Engineer: The site on this target is a helical surface where greasy and aromatic side chains sit among lysines, glutamines and asparagines. A binder has to cover the greasy parts without leaving the polar groups beside them unsatisfied. The target is a DUF305 domain-containing protein from Caballeronia, and the binder is an antibody Fv with a heavy and a light chain, each numbered sequentially.
Target sequence: MIQGKTNLPYTGDADYDFVAQMTPLYQGAVDVAKVELQYGKDPELRKLAQSMVYSQQAQLNFMRTWLQTHQPAPTSKQ
Starting heavy and light chains: VH: EVKLVESGPELKKPGETVKISCKASGFFSDDDIFNWVKQAPGKGLKWMGWIWVEFGVTTYADDFKGRFAFSLETSASTAYLQINNLKNEDTATYFCARAAFKQQYFDYWGQGTTLTVSS VL: DIVMTQAPATLSVTPGDRVSLSCRASQSVLILLYWYQQKSHESPRLLLKYASIPVSGIPSRFSGSGSGSDFTLTINSVEPEDVGMYYCQNNETMINTFGGGTKLEIK

Computed backbone of the complex, before any changes:
């Protein structure tokens, strides 16, 4: 992942780290699918983009809502 | 203020065509997705599908593939539902509902259009 | 497709009662569950988004809970104006699905 790549702090909380890292990946996928819907000409690729873009945005909404209400659990190793 | 105003009641016969309009007042933006919802007399809500303003793409629920068509007139801030080859079972109230793509819940509803199909 | 099952079909109550309306999904929908109220001869209106978050202007007596496949709408103290139909809806997939509804009525 090029555009969303950051030095994300790993917290040791797998749930939090999963959601925090997946959120920018899903946003990128939504953005790419919208470009296909805007400029794409292949009918099968446009069907794919349409079918996935709505569901990926729904899962983004879940992940962002989850992040607003959760903090990483303290790790026992530090 | 965002408001959805649907066209008035329709009386039709089987085999005819109807076109129901849903006009948005206030903002009408690329993020808007217009949903259509059927409610037969005494029955619950049944989602029919949607049309997305930004791309004009549509999705239809399985029961509404074929005789049903969604369209937009963006210059008039209006979404349309067309029903061809009307059947008695099409008698219902038809609601339009707006969902912003980024939010994906129905936060604005039209007042409903009553369609009666009888021979 | 995800099937949404609401219970009970009809709920007859006295004003002031605390009532709970159930919505069950055939598979997990995370928190992507929405509650709507429809009064007689009116269009539906959104009450709660993401299972539990009230929209602006909704009376505080309405609350929501649950995640995954079991959800509850609670009306803490029913008022006569609350009479109507209550629907749950999910959109975890591109397909939007409503439950069959619960009718709330006053004895």
């Amino acid at each position: 992942m090029i555009q969303g790549k950051t030095n994300l702090p790993y917290t040791g909380d797998a749930d939090y780290d999963f959601v925090a890292q997946m959120t920018p990946l899903y946003q990128g996928a939504v953005d790419v699918a919208k470009v296909e819907l805007q400029y794409g000409k292949d009918p099968e690729l446009r069907k794919l983009a349409q079918s996935m873009v709505y569901s990926q945005q729904a899962q983004l909404n879940f992940m962002r809502t989850w992040l607003q209400t959760h903090q990483p659990a303290p790790t026992s190793k530090q | 203020e965002v408001k959805l105003v649907e066209s008035g009641p329709e009386l039709k016969k089987p085999g005819e065509t109807v076109k129901i309009s849903c006009k948005a007042s206030g903002f009408f933006s690329d993020d808007d997705i217009f949903n259509w919802v059927k409610q037969a007399p005494g029955k619950g809500l049944k989602w029919m599908g949607w049309i997305w303003v930004e791309f004009g793409v549509t999705t239809y629920a399985d029961d509404f593939k074929g005789r049903f068509a969604f369209s937009l007139e963006t210059s008039a801030s209006t979404a349309y539902l067309q029903i061809n080859n009307l059947k008695n079972e099409d008698t219902a109230t038809y609601f339009c509902a707006r969902a912003a793509f980024k939010q994906q819940y129905f936060d604005y509803w039209g007042q409903g259009t009553t369609l009666t199909v009888s021979s | 497709d995800i099937v949404m099952t609401q219970a009970p079909a009809t709920l007859s109550v006295t004003p002031g009662d605390r009532v709970s309306l159930s919505c069950r999904a055939s598979q997990s929908v995370l928190i992507l569950l929405y509650w709507y109220q429809q009064k007689s001869h009116e269009s539906p209106r959104l009450l709660l988004k993401y299972a539990s978050i009230p929209v602006s202007g909704i009376p505080s007596r309405f609350s929501g809970s649950g995640s995954g496949s079991d959800f509850t709408l609670t009306i803490n103290s029913v008022e006569p104006e609350d009479v109507g139909m209550y629907y749950c809806q999910n959109n975890e997939t591109m397909i939007n699905t409503f439950g069959g509804g619960t009718k709330l009525e006053i004895k």
How does the starting design meet that surface?

Analyst: Everything said here about structure and binding is computed, not measured. In the model, target Tyr54 sits in the middle, touched by heavy Ile33, Trp50 and Gln104 and by light Met94. On one side, heavy Phe55 covers target Lys34, Leu37 and Gln38, while heavy Phe101 reaches Val30, Lys34, Val53 and Gln57. On the other, light Leu30, Ile31 and Leu32 gather around target Phe62.

Engineer: Start with heavy Gln104Leu + light Leu32Asn. Where does this variant land relative to the best design so far, which is the starting one?

Analyst: On par, by prediction, so the starting design stays. Heavy Gln104 uses its side chain to hydrogen-bond the backbone of target Tyr54 and Ala58. Leu104 cannot, though it still packs against Tyr54, Gln57 and Ala58. Light Asn32 gives up Phe62 but gains a hydrogen bond to the backbone of Ala58. The polar loss and gain may roughly cancel.

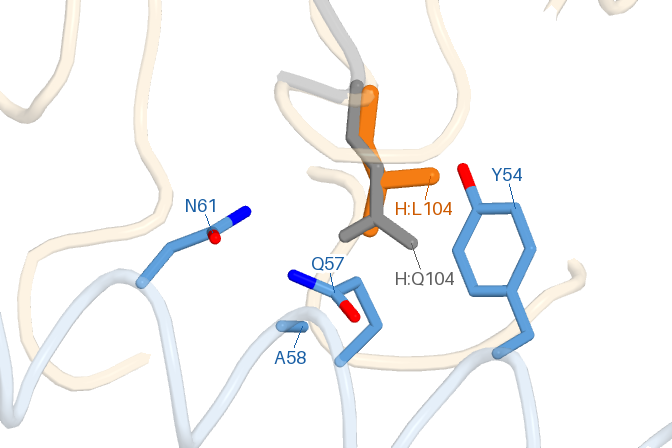
Heavy Gln104Leu near target Tyr54, Gln57, Ala58 and Asn61, with the old side chain in gray, the new one in orange and the target's residues in blue. Here and below, any dashes link polar atoms that lie close in one sampled model; some don't hold up in repeat predictions, and the text doesn't count them.

Engineer: Now light Thr93Leu + Met94Tyr. Is binding to the target worse or better?

Analyst: Much worse, by prediction, and the starting design is kept. Light Thr93 only grazes target Tyr54 and Ser55, while Met94 lies against Gln50, Ser51 and Tyr54. The variant's model is too uncertain to show what replaces those contacts. Both new side chains are larger, so crowding is a plausible cause, but the two substitutions cannot be separated.

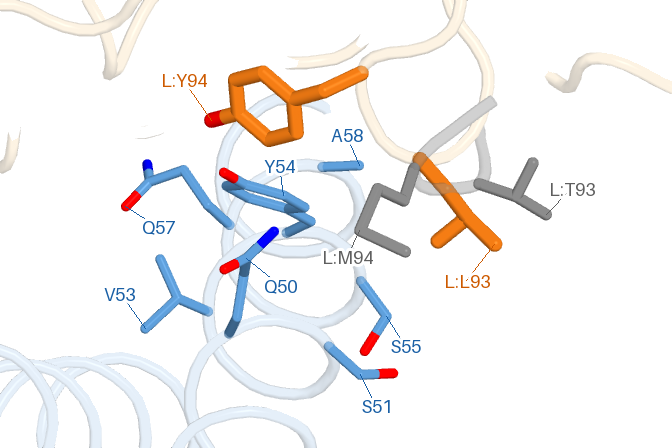
Light Thr93Leu + Met94Tyr beside target Gln50, Ser51, Tyr54 and Ser55.

Engineer: Heavy Phe55Val + Val57Arg comes next. In which direction does it shift affinity for the target?

Analyst: Strongly downward, as predicted, so the starting design remains the best. Heavy Phe55 spreads over target Lys34, Leu37 and Gln38, and Val57 packs against Gln50. No reliable new contacts can be read. Valine is much smaller than phenylalanine and probably covers less of that patch, but the arginine arrives at the same time and may share the blame.

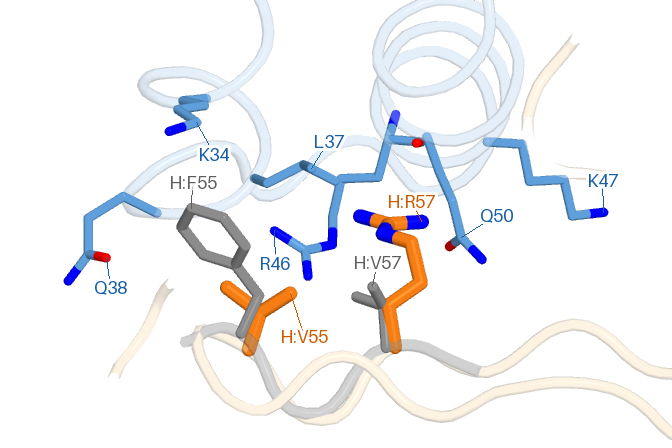
Heavy Phe55Val + Val57Arg laid onto the earlier design's pose, near target Lys34, Leu37, Gln38 and Gln50.

Engineer: Take light Glu92Val + Asn96Arg. Does this variant still hold onto the target as well as before?

Analyst: No, it is predicted to hold on less well, and it is not carried forward. Light residue 92 has only slight contact with the target before and after. Arg96 packs against target Tyr54 and hydrogen-bonds to it, where Asn96 merely grazed it. Yet heavy Gln104 loses its hydrogen bonds to the backbone of Tyr54 and Ala58. The long, charged arginine may disturb that neighboring arrangement.

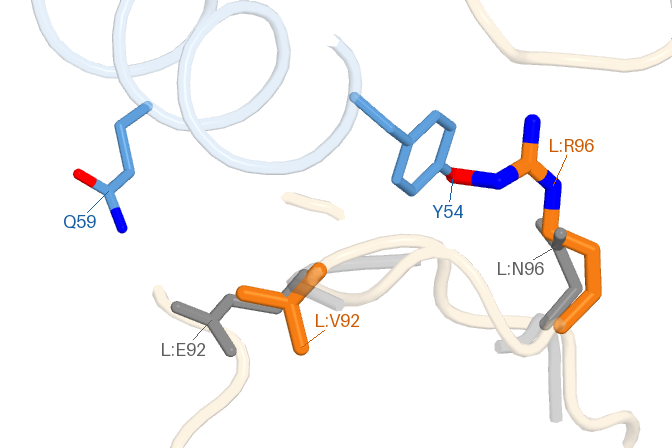
Light Glu92Val + Asn96Arg near target Tyr54 and Gln59.

Engineer: What is the expected affinity change for heavy Val57Ala + light Glu92Val?

Analyst: None to speak of, so the starting design still stands. Heavy Ala57 keeps only a light touch on target Gln50, where Val57 packed against it. Light Val92 still brushes Ser55 and Ala58 but leaves Gln59. These are small losses at the rim of the contacts, which fits a neutral prediction. Since Glu92Val is tolerated here, suspicion in the previous variant leans toward Asn96Arg, without proof.

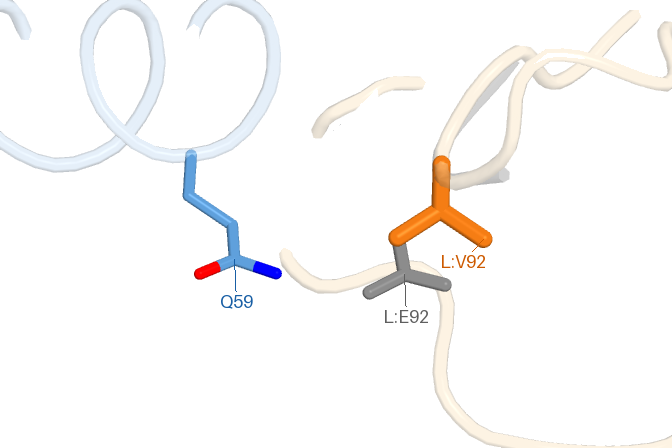
Light Glu92Val beside target Gln59.

Engineer: And heavy Phe101Ile + light Leu30Asp: above or below the best design so far?

Analyst: Far below it, by prediction, and the starting design is retained. Heavy Phe101 lies across target Val30, Lys34, Val53 and Gln57, and light Leu30 packs against Phe62. The variant's interface is not modelled clearly enough to compare. Isoleucine lacks the flat aromatic ring, and aspartate brings a charge to a greasy neighbor. Either could hurt, and the pair does not say which does.

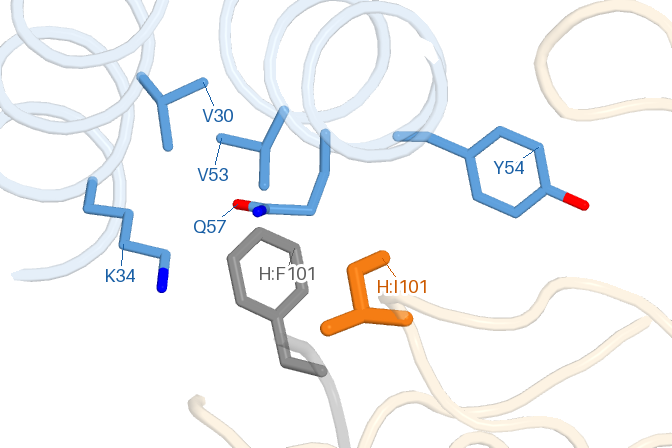
Heavy Phe101Ile near target Val30, Lys34, Val53, Tyr54 and Gln57.

Engineer: Next is light Ile31Thr + Asn91Ser. Is binding worse or better?

Analyst: Better, by prediction, and this variant becomes the best design so far. The contacts do not explain why. Light Ile31 packs against target Phe62 and Thr65, while Thr31 keeps only Phe62. Ser91 grazes Tyr54 and Ala58 just as Asn91 did. The gain belongs to the pair, with no visible new contact to account for it.

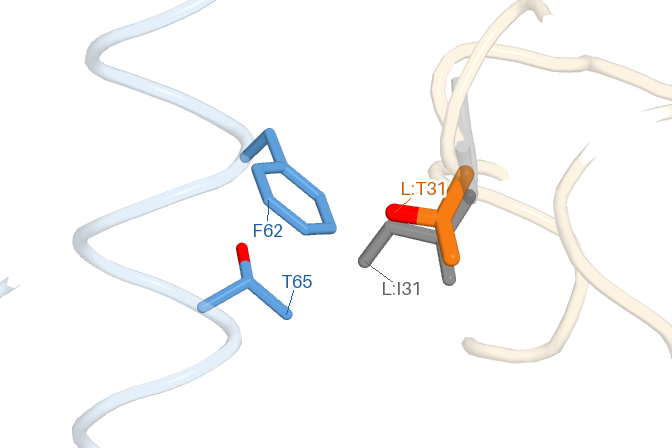
Light Ile31Thr near target Phe62 and Thr65.

Engineer: On that new background, consider heavy Phe55Tyr + light Thr93Leu. Which way is affinity expected to move?

Analyst: Sharply down, so the Ile31Thr + Asn91Ser design is kept. Heavy Tyr55 retains an aromatic ring but adds a hydroxyl, at a spot where Phe55 covers target Lys34, Leu37 and Gln38. That extra polar group may fit poorly. Light Thr93Leu is present as well, and the new contacts cannot be read with confidence, so the cause stays open.

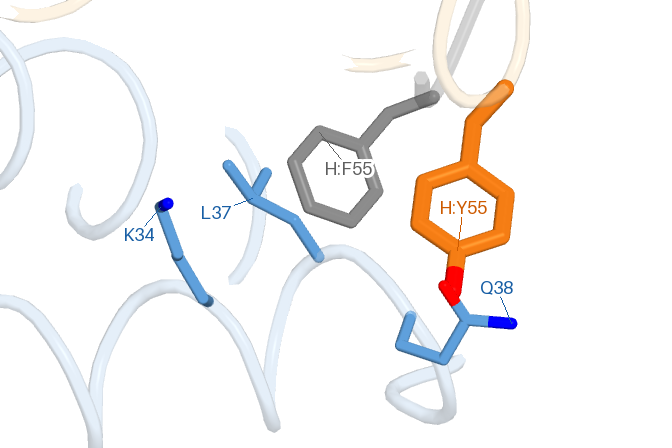
Heavy Phe55Tyr laid onto the earlier design's pose, near target Lys34, Leu37 and Gln38.

Engineer: Does light Thr31Met + Met94Leu hold onto the target as well as before?

Analyst: Less well, by prediction, so nothing changes in the best design so far. Light Met31 still packs against target Phe62, as Thr31 does. Leu94 keeps Ser51 and Tyr54 but loses Gln50, which Met94 reached. The shorter reach of leucine may contribute, though the substitution at 31 is not excluded.

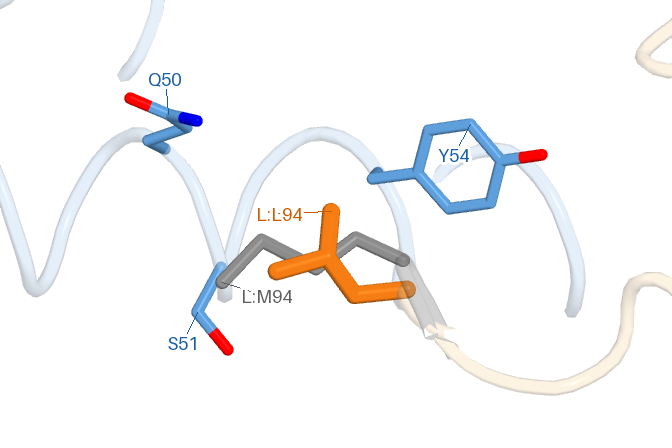
Light Met94Leu near target Gln50, Ser51 and Tyr54.

Engineer: What change in affinity is expected for heavy Phe55Trp + light Tyr50Phe?

Analyst: A large decrease, and the best design so far is unchanged. Heavy Trp55 is aromatic and greasy like Phe55, but bulkier, so it may not fit over target Lys34, Leu37 and Gln38. Light Tyr50 packs against Asn61, and Phe50 lacks its hydroxyl. The model leaves the new contacts unclear, and the two effects cannot be told apart.

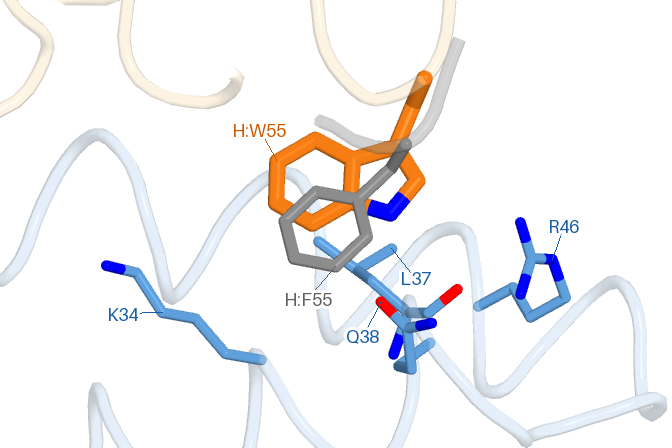
Heavy Phe55Trp near target Lys34, Leu37, Gln38 and Arg46.

Engineer: Try light Thr93Ile + Asn96Val. Where does it land?

Analyst: Well below the best design so far, by prediction, and it is not carried forward. Both original residues only graze the target, Thr93 at Tyr54 and Ser55 and Asn96 at Tyr54. So little contact does not explain so large a drop, and the variant's own contacts are not dependable. Two polar side chains become greasy at once, which may suit this spot badly.

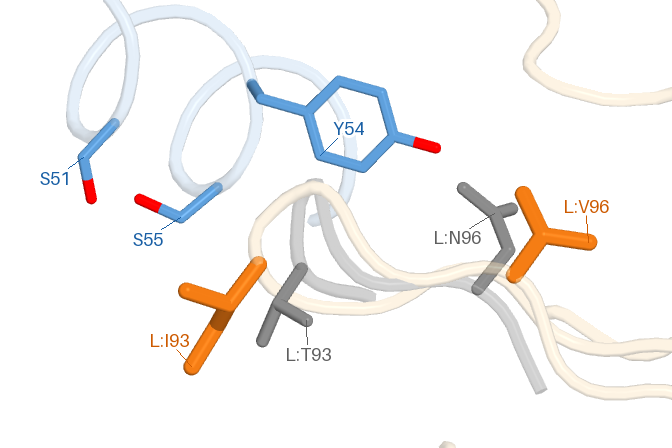
Light Thr93Ile + Asn96Val near target Ser51, Tyr54 and Ser55.

Engineer: Then heavy Lys102Ser + light Met94Glu. Is binding worse or better?

Analyst: Better, as predicted, and this variant is the new best design so far. The backbone of heavy residue 102 hydrogen-bonds target Asn61 in both cases, and with serine it also bonds Gln57. Light Glu94 replaces Met94's packing on Gln50 with a hydrogen bond, and still packs against Ser51 and Tyr54. Heavy Phe101 gains contact with Tyr54. A polar partner for Gln50 may help, but the credit is shared.

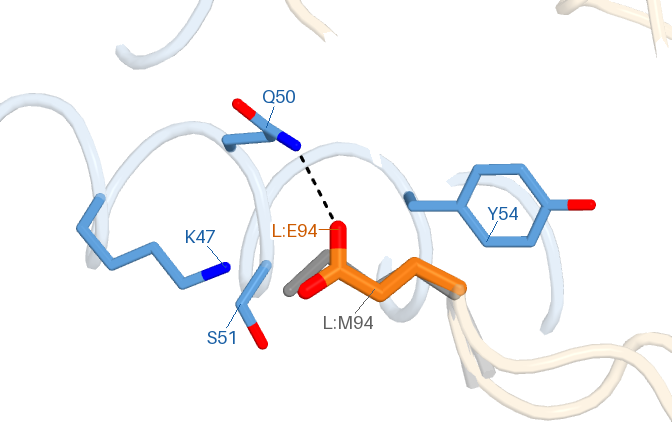
Light Met94Glu near target Lys47, Gln50, Ser51 and Tyr54.

Engineer: From there, heavy Ser102Ala + light Glu94Val. In which direction does affinity shift?

Analyst: Steeply downward, by prediction, so the Lys102Ser + Met94Glu design stays. The backbone of heavy Ala102 keeps both hydrogen bonds, to target Gln57 and Asn61. Light Val94 keeps Tyr54 but loses Ser51 and the hydrogen bond to Gln50. Valine cannot form that bond, which may be part of the cause, though the drop looks larger than the lost contacts suggest.

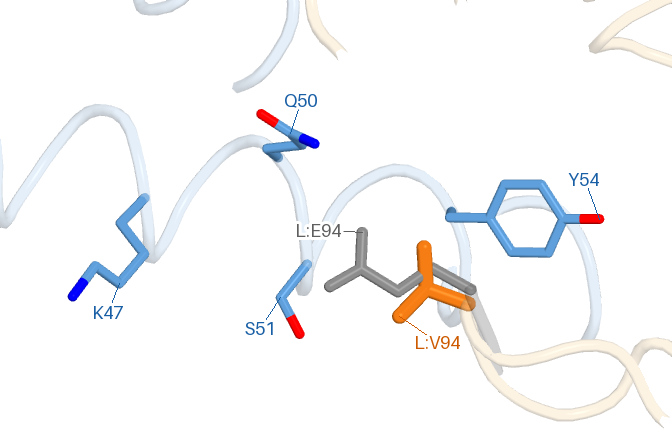
Light Glu94Val near target Lys47, Gln50, Ser51 and Tyr54.

Engineer: How about heavy Phe101Leu + Ser102Glu: does it hold on as well as before?

Analyst: Not as well, according to the prediction, and the best design so far is retained. Heavy Leu101 keeps target Val53 and Gln57 but loses Val30, Lys34 and Tyr54, perhaps because it is smaller than phenylalanine and has no ring. Glu102 packs against Gln57, while its backbone holds only Asn61. Heavy Ile33 and Trp52 pick up contacts with Tyr54 and Leu37, but these do not make up the difference.

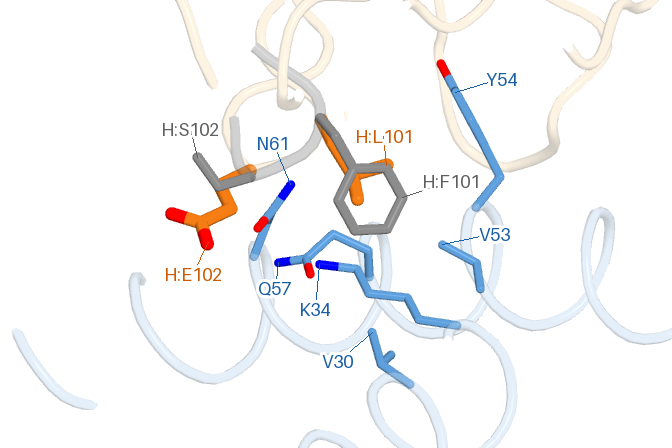
Heavy Phe101Leu + Ser102Glu near target Val30, Lys34, Val53, Tyr54, Gln57 and Asn61.

Engineer: What is expected of heavy Phe55Glu + Gln103Leu?

Analyst: A decrease in affinity, so the best design so far does not change. Opposite charges might seem to favor glutamate near target Lys34, yet heavy Glu55 touches only Gln38 and loses both Lys34 and Leu37. A charged side chain is probably a poor cover for leucine. The backbone of Leu103 still bonds Asn61, as Gln103's does. Hydrogen bonds to Gln50 from heavy Thr59 and light Glu94 also disappear.

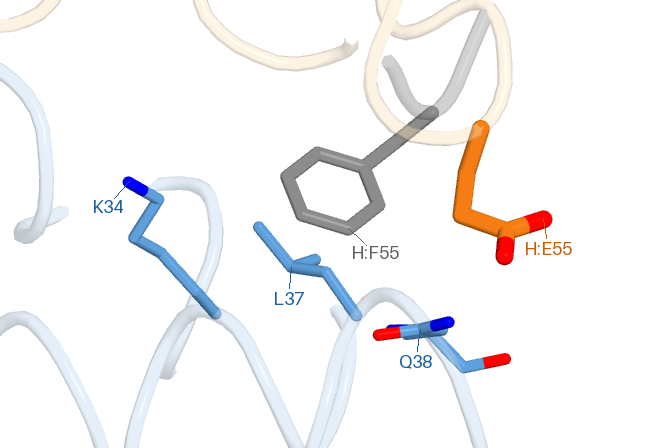
Heavy Phe55Glu near target Lys34, Leu37 and Gln38.

Engineer: Now heavy Ile33Leu + light Glu92Leu. Above or below?

Analyst: Above, by prediction, and it becomes the best design so far. Heavy Leu33 packs against target Tyr54, which Ile33 only grazed. Light Leu92 still brushes Ser55 and Ala58 but leaves Gln59. Heavy Trp52 gains Leu37 and light Ser91 gains Tyr54, while heavy Phe101 gives up Val30. Fuller greasy cover around Tyr54 may explain the gain, though the pair is not separated.

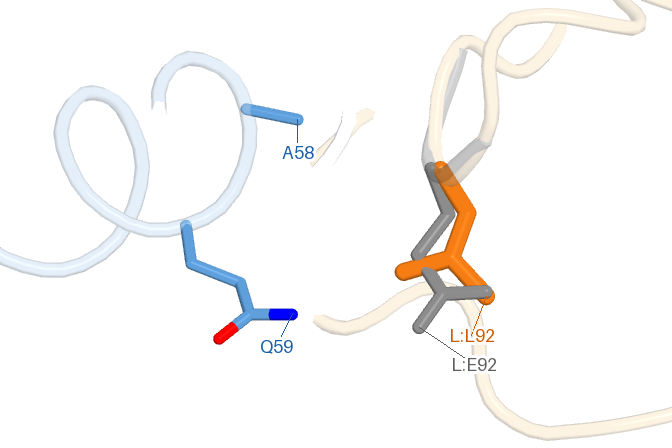
Light Glu92Leu near target Ala58 and Gln59.

Engineer: On that background, heavy Phe101Gln + light Leu92Trp. Is binding worse or better?

Analyst: Worse, by prediction, so the Ile33Leu + Glu92Leu design is kept. Heavy Gln101 hydrogen-bonds the backbone of target Val53 and still packs against Gln57, but it loses Lys34 and Tyr54. Light Trp92 packs against Gln59, and light Glu94 forms a salt bridge with Lys47. Those additions do not compensate, perhaps because glutamine cannot replace the broad greasy ring.

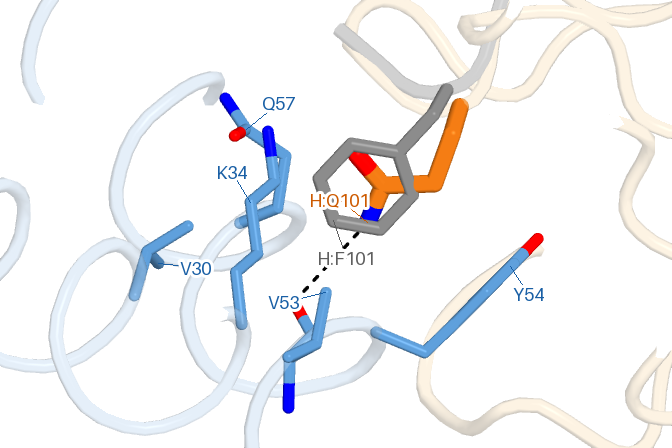
Heavy Phe101Gln near target Val30, Lys34, Val53, Tyr54 and Gln57.

Engineer: Which design is the overall best, and how does it differ from the start?

Analyst: It is the Ile33Leu + Glu92Leu design, predicted to bind far better than the starting one. It carries heavy Ile33Leu and Lys102Ser, with light Ile31Thr, Asn91Ser, Glu92Leu and Met94Glu.
Final heavy and light chains: VH: EVKLVESGPELKKPGETVKISCKASGFFSDDDLFNWVKQAPGKGLKWMGWIWVEFGVTTYADDFKGRFAFSLETSASTAYLQINNLKNEDTATYFCARAAFSQQYFDYWGQGTTLTVSS VL: DIVMTQAPATLSVTPGDRVSLSCRASQSVLTLLYWYQQKSHESPRLLLKYASIPVSGIPSRFSGSGSGSDFTLTINSVEPEDVGMYYCQNSLTEINTFGGGTKLEIK

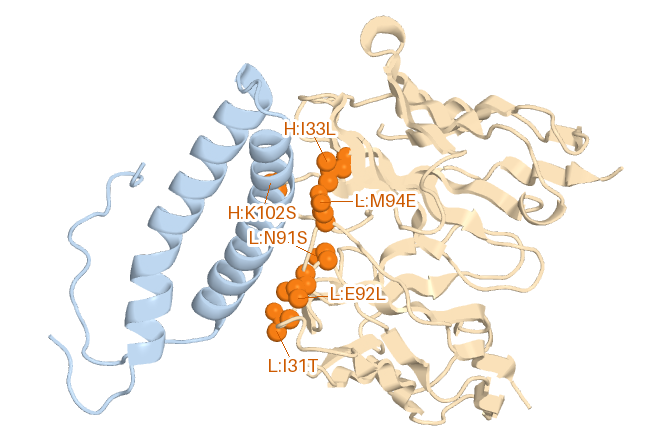
The whole final complex, with the target in pale blue, the binder in pale orange and the side chains that differ from the start as orange spheres.

Engineer: So what does this target want from a binder?

Analyst: The predictions favor phenylalanine at heavy 55, over target Lys34, Leu37 and Gln38. Valine, tyrosine, tryptophan and glutamate all come out lower there, though always with a partner substitution. They also favor phenylalanine at heavy 101, where isoleucine, leucine and glutamine all fall short, again in pairs. Around Tyr54, leucine at heavy 33 and the untested Trp50 add greasy cover.

Polar groups matter beside that cover. Heavy Gln104 bonds the backbone of Tyr54 and Ala58, though leucine is tolerated when light Asn32 comes with it. At heavy 102, serine appears in the better designs, and the backbone there does the bonding. At light 94, glutamate is favored over valine, and methionine over leucine or tyrosine, all in paired tests. Glutamate's bond to Gln50 is absent from the final model, so its role is uncertain.

Near Phe62, light Leu30 and Leu32 supply greasy contact, and threonine at 31 accompanies a gain that the contacts leave unexplained. Light 92 is more forgiving: valine is neutral in one pair and leucine is part of a better one.

What to avoid, as far as paired substitutions can show, is greasy replacement of light Thr93, arginine or valine at light 96, and any trade of the heavy phenylalanines for a new polar contact.